The target is a DUF6894 domain-containing protein from an unclassified Bosea, possibly a single domain of it: MPLYRFAVTDGQHLDRTDAIELSSETVAVKEAHRALAELIADLPNGARAELRISVENETGEAIYQAQLTFRGEAIFAGREKDGETKL

The starting binder is an antibody Fv: VH: QVQLVQSGAEVKKPGASVKVSCKAFGYRFRFYDIHWVRQAPGQGLEWVGWISTLIGHSNYAQKFQGRVTMTRDTSISTAYMELSRLRSDDTAVYYCARKDSEQNALDIWGQGTMVTVSS VL: DIQMTQSPSSVSASVGDRVTIACRASESIGNYLNWYQQRPGKAPQLLIYAASSLASGVPSRFSGSGSGTDFTLTINSLQPEDFATYYCQQAFIMPLTFGGGTKLEIK

This is the structural model for those sequences.
Amino acid sequence: MPLYRFAVTDGQHLDRTDAIELSSETVAVKEAHRALAELIADLPNGARAELRISVENETGEAIYQAQLTFRGEAIFAGREKDGETKL
Amino acid sequence: QVQLVQSGAEVKKPGASVKVSCKAFGYRFRFYDIHWVRQAPGQGLEWVGWISTLIGHSNYAQKFQGRVTMTRDTSISTAYMELSRLRSDDTAVYYCARKDSEQNALDIWGQGTMVTVSS
Amino acid sequence: DIQMTQSPSSVSASVGDRVTIACRASESIGNYLNWYQQRPGKAPQLLIYAASSLASGVPSRFSGSGSGTDFTLTINSLQPEDFATYYCQQAFIMPLTFGGGTKLEIK
């Protein structure tokens, strides 16, 4: 069964998994997409993030790369209604 | 502060199962794999296996294959190791440890969980 | 599997001494060799990674050397807190394997 590694970064942290047995390159790419999407769930309100994931083969060569750019923004009713002016 | 906090000591009879938890604090859980290492009383360190916190896949040392299951719950930053069909030679302290891929080393260790298997 | 052999299994030394601990791999592991310190009743702590790089916060009296199959941990000018058990560990290939440990005792 082929071996793959996954390298993930948010620009500040980089981590690379140990080798994982997966049935094909197609499956490894799908796992990379799922992992990338799930990382969004960890972000706080108002987050900005650039997330990258690479899939590496047994020889350590990157065979696939994906990037996700996220920007979230809170929208509050009553913004600027501190103690001075409200209406 | 970066730390791993494990569940408390357990006493089990032969044939039972045990599930040890390992909760991560102070870092992004999905960015570091978790390894499990055990130490029998007065003995050295023995690697049990690991789990990818990112992907959810795991590998085990051959001697534990079929008796150990490693899982994680990313919503609470917690890894688990379950060992079944316990026997007296499974008596050990079980550690979880964070793998740092830059160092290629286990850089943060939990405090350990004593599992005692007695008849 | 890669077997890791440590020697000696124990050593007695005095504060201020220089101590060396040897670790041998059953096949070449490049520089993928880590050292851990375990004080009595405590979890192991990373001491050296990549054969010779000091982990964060580790005093400079610790040093590591070697590559391939033969590795050495050196502690210069022993301090009271250095009396512990030391383990080497190969990080080259799964399953990860540890040396049998070297217990450093006060003389």

Numbering runs sequentially along each chain, not by an antibody scheme. Nothing here is measured: structures and outcomes alike are computed predictions.

The site spans strands, loops and a helix. Heavy F31, L54 and I55 cover a hydrophobic patch that includes target F6, V8, I20, A35 and L39. Around it lie acidic residues, which form salt bridges with the binder: target D10 with heavy R28, target E38 and D42 with heavy R30, and target D18 with heavy K99. Each trial is compared with the baseline, the best design so far.

Trial 1 makes heavy L54→E/H57→I. The leucine rests on target V8, A35 and L39, and the histidine on target I20 and L22. With these substitutions, the modelled complex appears far less stable than the baseline, and both are dropped. No reliable pose emerges. Burying a charge in the hydrophobic patch is a plausible cause, though the isoleucine may contribute.

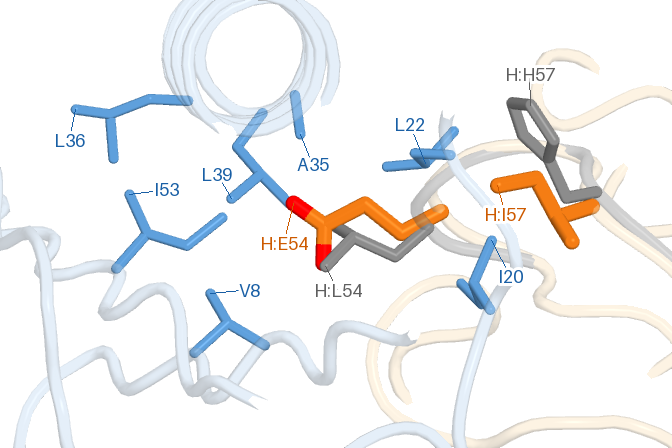
Heavy L54→E/H57→I is overlaid on the earlier pose near target V8, I20, L22, A35 and L39, with old side chains gray, new ones orange and target residues blue. The close-ups each come from a single predicted structure, whose polar contacts are dashed; the description keeps to bonds found in a majority of the models.

Trial 2 makes heavy R30→Q. Besides its salt bridges, the arginine touches target L39 and hydrogen-bonds to the E38 backbone. The glutamine form is predicted to perform better and becomes the baseline. It hydrogen-bonds to target E38 and still touches L39. Heavy R72, in the framework, now pairs with target E38, while heavy R28 trades target D10 for the L39 backbone. The shorter side chain may give its neighbors room to settle.

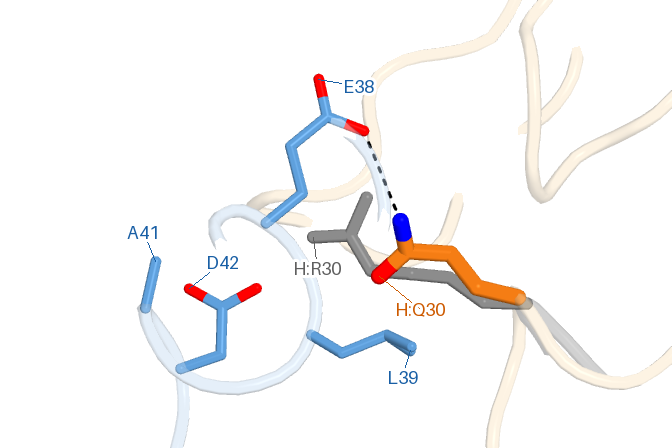
Heavy R30→Q is shown beside target E38, L39 and D42.

Trial 3 combines heavy I55→V/light M94→E. The isoleucine contacts target F6, I20 and E31, and the methionine lies against target D18. The pair is a predicted loss for binding and is set aside. Valine reaches only target F6, and glutamate brings a negative charge near D18. Reduced packing, repulsion or both could be responsible.

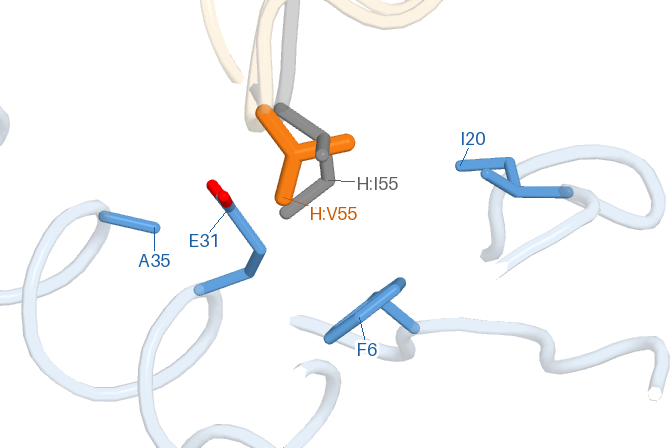
Heavy I55→V is shown with target F6, I20, E31 and A35.

Trial 4 makes heavy S101→Y, replacing a serine that hydrogen-bonds to target D15 and the R16 backbone. The computed verdict is inconsequential, so serine stays. Tyrosine lies against both residues without those bonds, and heavy D100 no longer sits near target D15. Relief from that repulsion may offset the lost bonds.

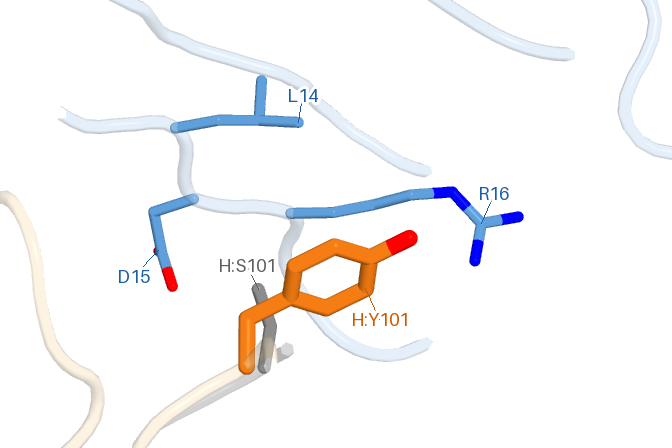
Heavy S101→Y is shown beside target L14, D15 and R16.

Trial 5 makes heavy Y32→F, where tyrosine only grazes target H13 and D15. Carrying phenylalanine, the modelled complex appears about as stable as the baseline, which stands. The ring just brushes target D15, suggesting that the hydroxyl adds little. Heavy Q30 also loses its bond to target E38, at no evident cost.

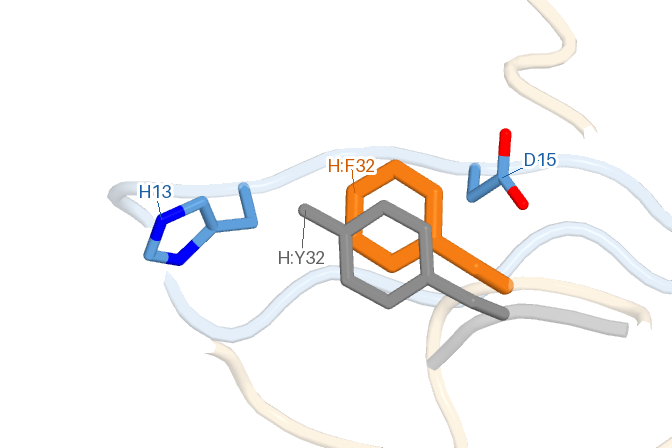
Heavy Y32→F is shown with target H13 and D15.

Trial 6 makes heavy D33→Q/L54→D. Heavy D33 sits near the like-charged target D15 and D18, while the leucine covers target V8, A35 and L39. This form is predicted to perform far worse and is discarded. Glutamine bonds to the target R16 backbone, but the new aspartate lies near target E38. Exchanging hydrophobic packing for repulsion probably outweighs any benefit at heavy 33.

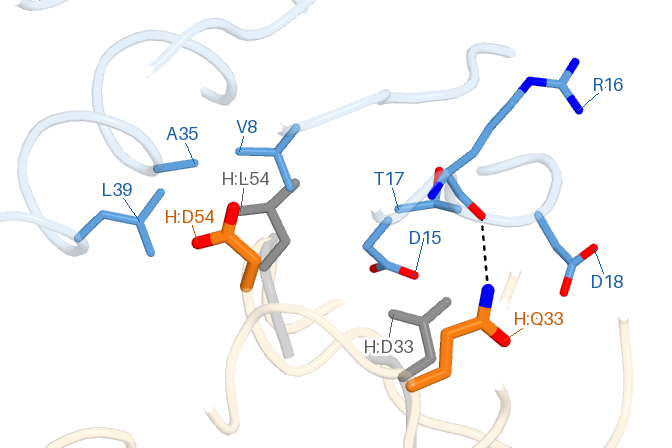
Heavy D33→Q/L54→D is shown among target V8, D15, R16, D18, A35 and L39.

Trial 7 makes heavy I55→V/H57→Y. The isoleucine touches target F6, I20 and E31, and the histidine touches I20. The pair is predicted to be binding-neutral and is not kept. Valine again holds only target F6, but tyrosine covers target I20, L22 and E31, hydrogen-bonding to the last. The larger ring may make up for what valine gives away.

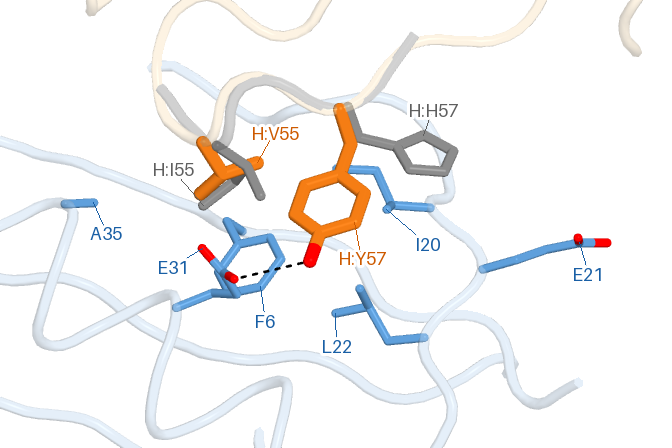
Heavy I55→V/H57→Y is shown with target F6, I20, L22 and E31.

Trial 8 makes heavy Y32→M, again replacing the ring that skims target H13 and D15. The substitution is computed to be inconsequential, and the baseline holds. Methionine settles against target D15, while heavy Q30 loses its bond to target E38. Closer nonpolar contact with an aspartate seems to offer little.

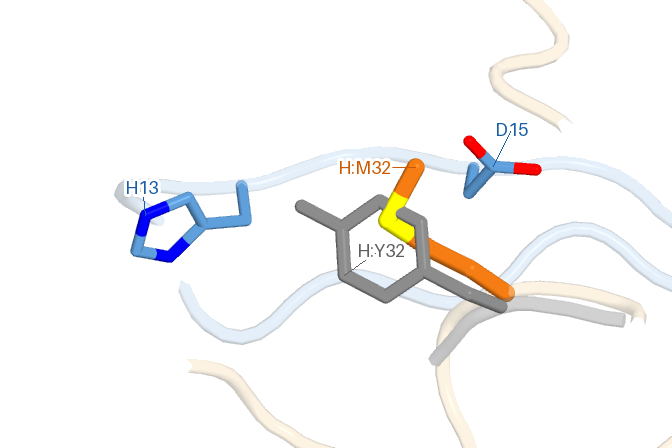
Heavy Y32→M is shown beside target H13 and D15.

Trial 9 makes heavy Y32→I/I55→T. The tyrosine brushes target H13 and D15, and heavy I55 spans target F6, I20 and E31. The modelled complex appears less stable than the baseline, so neither is kept. Heavy I32 scarcely reaches target D15, and threonine retains only target F6. Since other nonpolar residues are tolerated at heavy 32, the smaller, more polar threonine is the likelier cause.

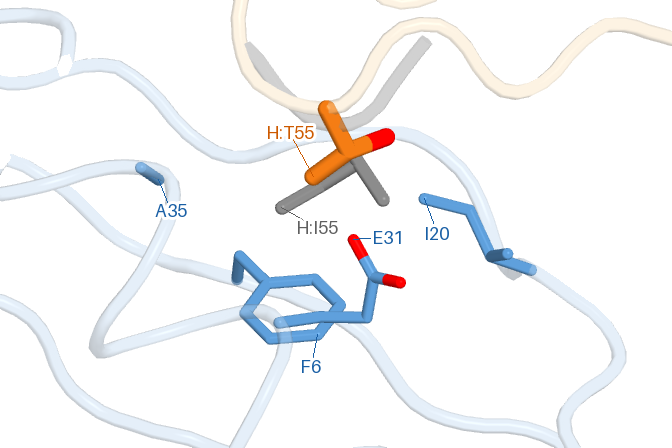
Heavy I55→T is shown with target F6, I20, E31 and A35.

Trial 10 makes heavy I55→M/S101→K, altering both the packing on target F6, I20 and E31 and the serine bonded to target D15 and R16. This form is predicted to perform far worse and is dropped. Its pose is too uncertain for contacts to explain the result, although a positive charge at this acidic site evidently guarantees nothing.

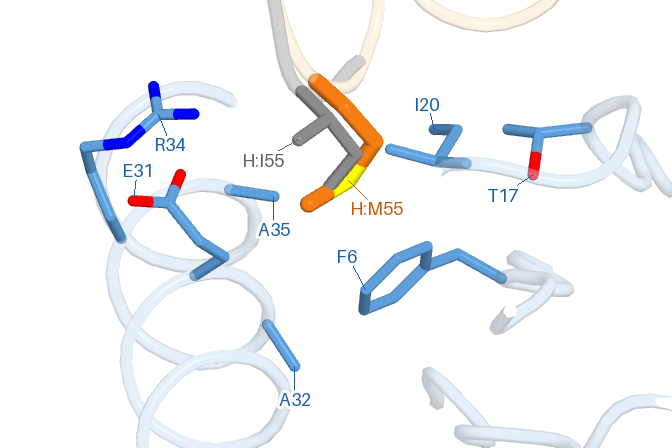
Heavy I55→M is shown among target F6, I20, E31 and A35.

Trial 11 makes heavy I55→N/D100→H. The isoleucine lies on target F6, I20 and E31, and the aspartate is close to target D15. The pair is a large predicted loss for binding and is rejected. No dependable pose is found. A polar amide may suit the hydrophobic patch poorly, but the histidine's share is unknown.

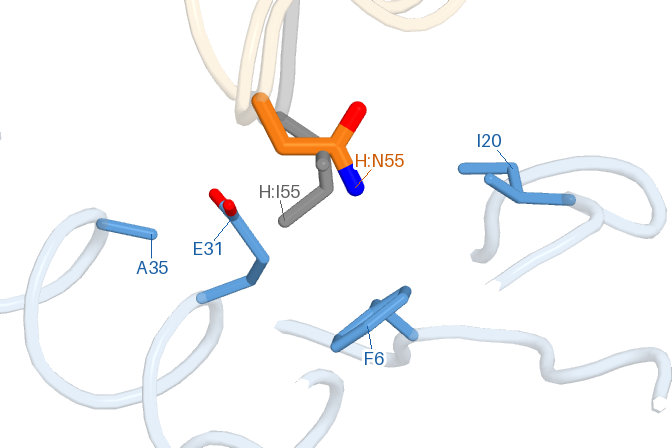
Heavy I55→N is overlaid on the earlier pose beside target F6, I20, E31 and A35.

Trial 12 makes heavy Y32→H/H57→Y. The old tyrosine grazes target H13 and D15, and the old histidine contacts target I20. The computed verdict is beneficial, and both enter the baseline. Heavy H32 packs against target D15 and hydrogen-bonds to it, heavy Y57 covers target I20 and L22, and heavy Q30 gives up its bond to target E38. A donor for the carboxylate and broader hydrophobic cover may both help, but neither is tested alone.

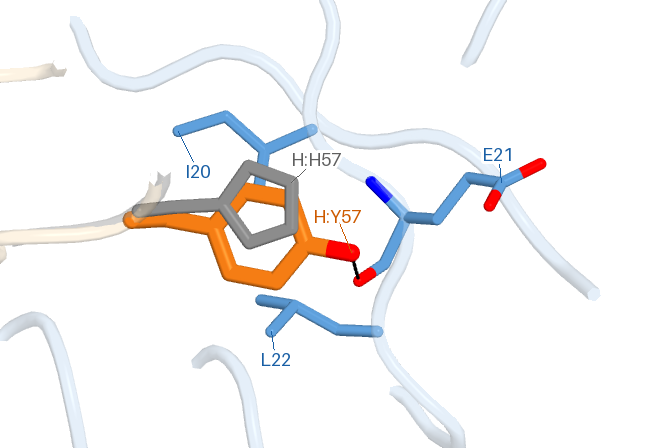
Heavy H57→Y is shown with target I20, E21 and L22.

Trial 13 makes heavy L54→V/Y57→A. In this baseline the leucine contacts target V8, T17 and A35, and the tyrosine target I20 and L22. Carrying both, the modelled complex appears less stable, so the baseline stays. Valine only skims the patch, alanine keeps just target I20, and heavy H32 loses its hold on target D15. The smaller side chains probably leave the interface underfilled.

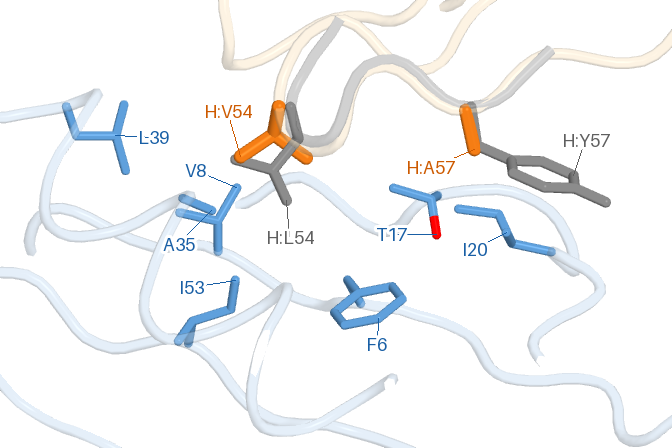
Heavy L54→V/Y57→A is shown among target V8, T17, I20, A35 and L39.

Trial 14 makes heavy Q30→R, restoring arginine where glutamine now touches only target L39. This form is predicted to perform worse, and glutamine remains. Arginine regains its salt bridges to target E38 and D42, but heavy R72 and T74 lose their contacts with target E38. As in trial 2, the two arginines seem to compete for one acid, so a new salt bridge must be weighed against what it displaces.

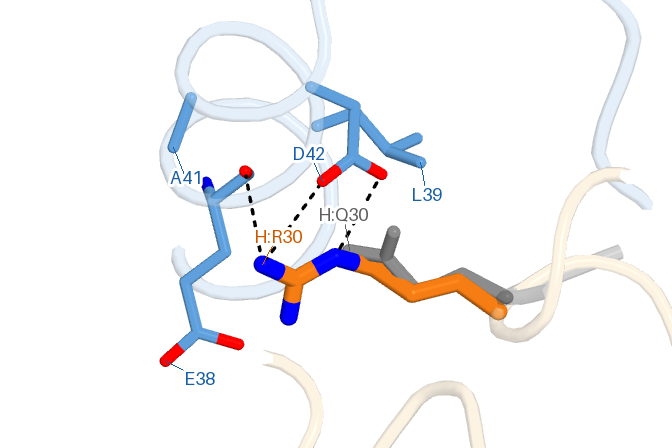
Heavy Q30→R is shown beside target E38, L39 and D42.

Trial 15 combines heavy G56→D/light F92→Y. Neither original residue makes lasting contact with the target. The pair is a predicted gain for binding and is carried forward. The new residues make no consistent contact either, and heavy T74 lets go of target E38. The contacts do not explain this gain.

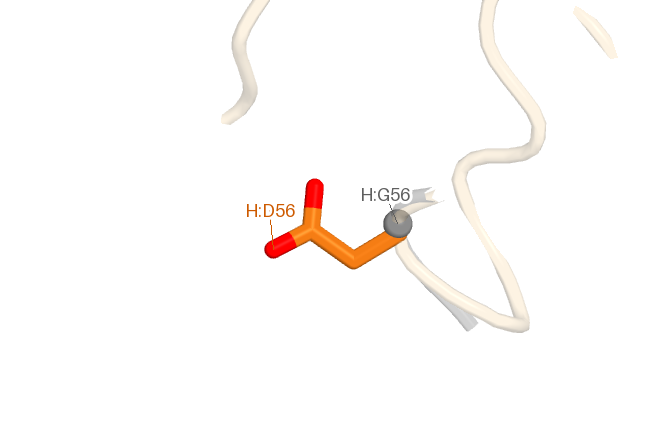
Heavy G56→D is shown with no target residue near enough to draw.

The best design carries heavy R30→Q/Y32→H/G56→D/H57→Y and light F92→Y, and is predicted to bind far better than the start: VH: QVQLVQSGAEVKKPGASVKVSCKAFGYRFQFHDIHWVRQAPGQGLEWVGWISTLIDYSNYAQKFQGRVTMTRDTSISTAYMELSRLRSDDTAVYYCARKDSEQNALDIWGQGTMVTVSS VL: DIQMTQSPSSVSASVGDRVTIACRASESIGNYLNWYQQRPGKAPQLLIYAASSLASGVPSRFSGSGSGTDFTLTINSLQPEDFATYYCQQAYIMPLTFGGGTKLEIK

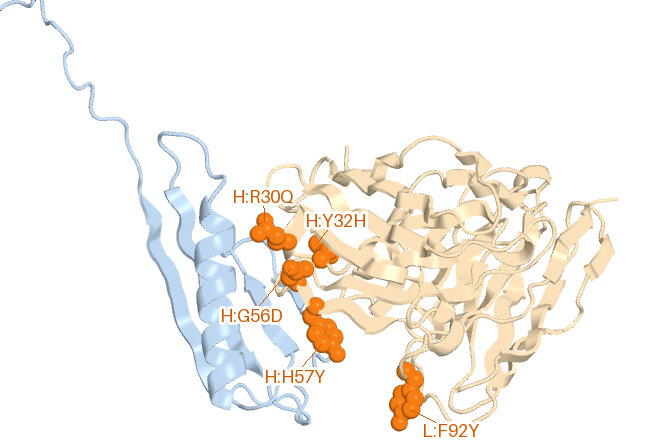
The whole final complex is shown with the target pale blue, the binder pale orange and the side chains that differ from the start as orange spheres.

Against this target, the predictions favor a well-filled hydrophobic center: leucine at heavy 54 over target V8, A35 and L39, isoleucine at heavy 55 over target F6 and I20, and tyrosine at heavy 57 beside target I20. Heavy F31 and W50 add aromatic packing and heavy K99 pairs with target D18, though none of these is varied.

At the acidic rim, the favored side chains are polar ones that need no charge: glutamine at heavy 30, which leaves target E38 to heavy R72, and histidine at heavy 32, facing target D15. Heavy 101 accepts serine or tyrosine. Heavy D56 and light Y92 are favored together, for reasons that remain unclear.

The predictions argue most directly against arginine at heavy 30. On the evidence of paired substitutions, they also discourage acidic or smaller residues at heavy 54, polar ones at heavy 55, alanine at heavy 57, glutamate at light 94 beside target D18, and the combination of heavy M55 and K101.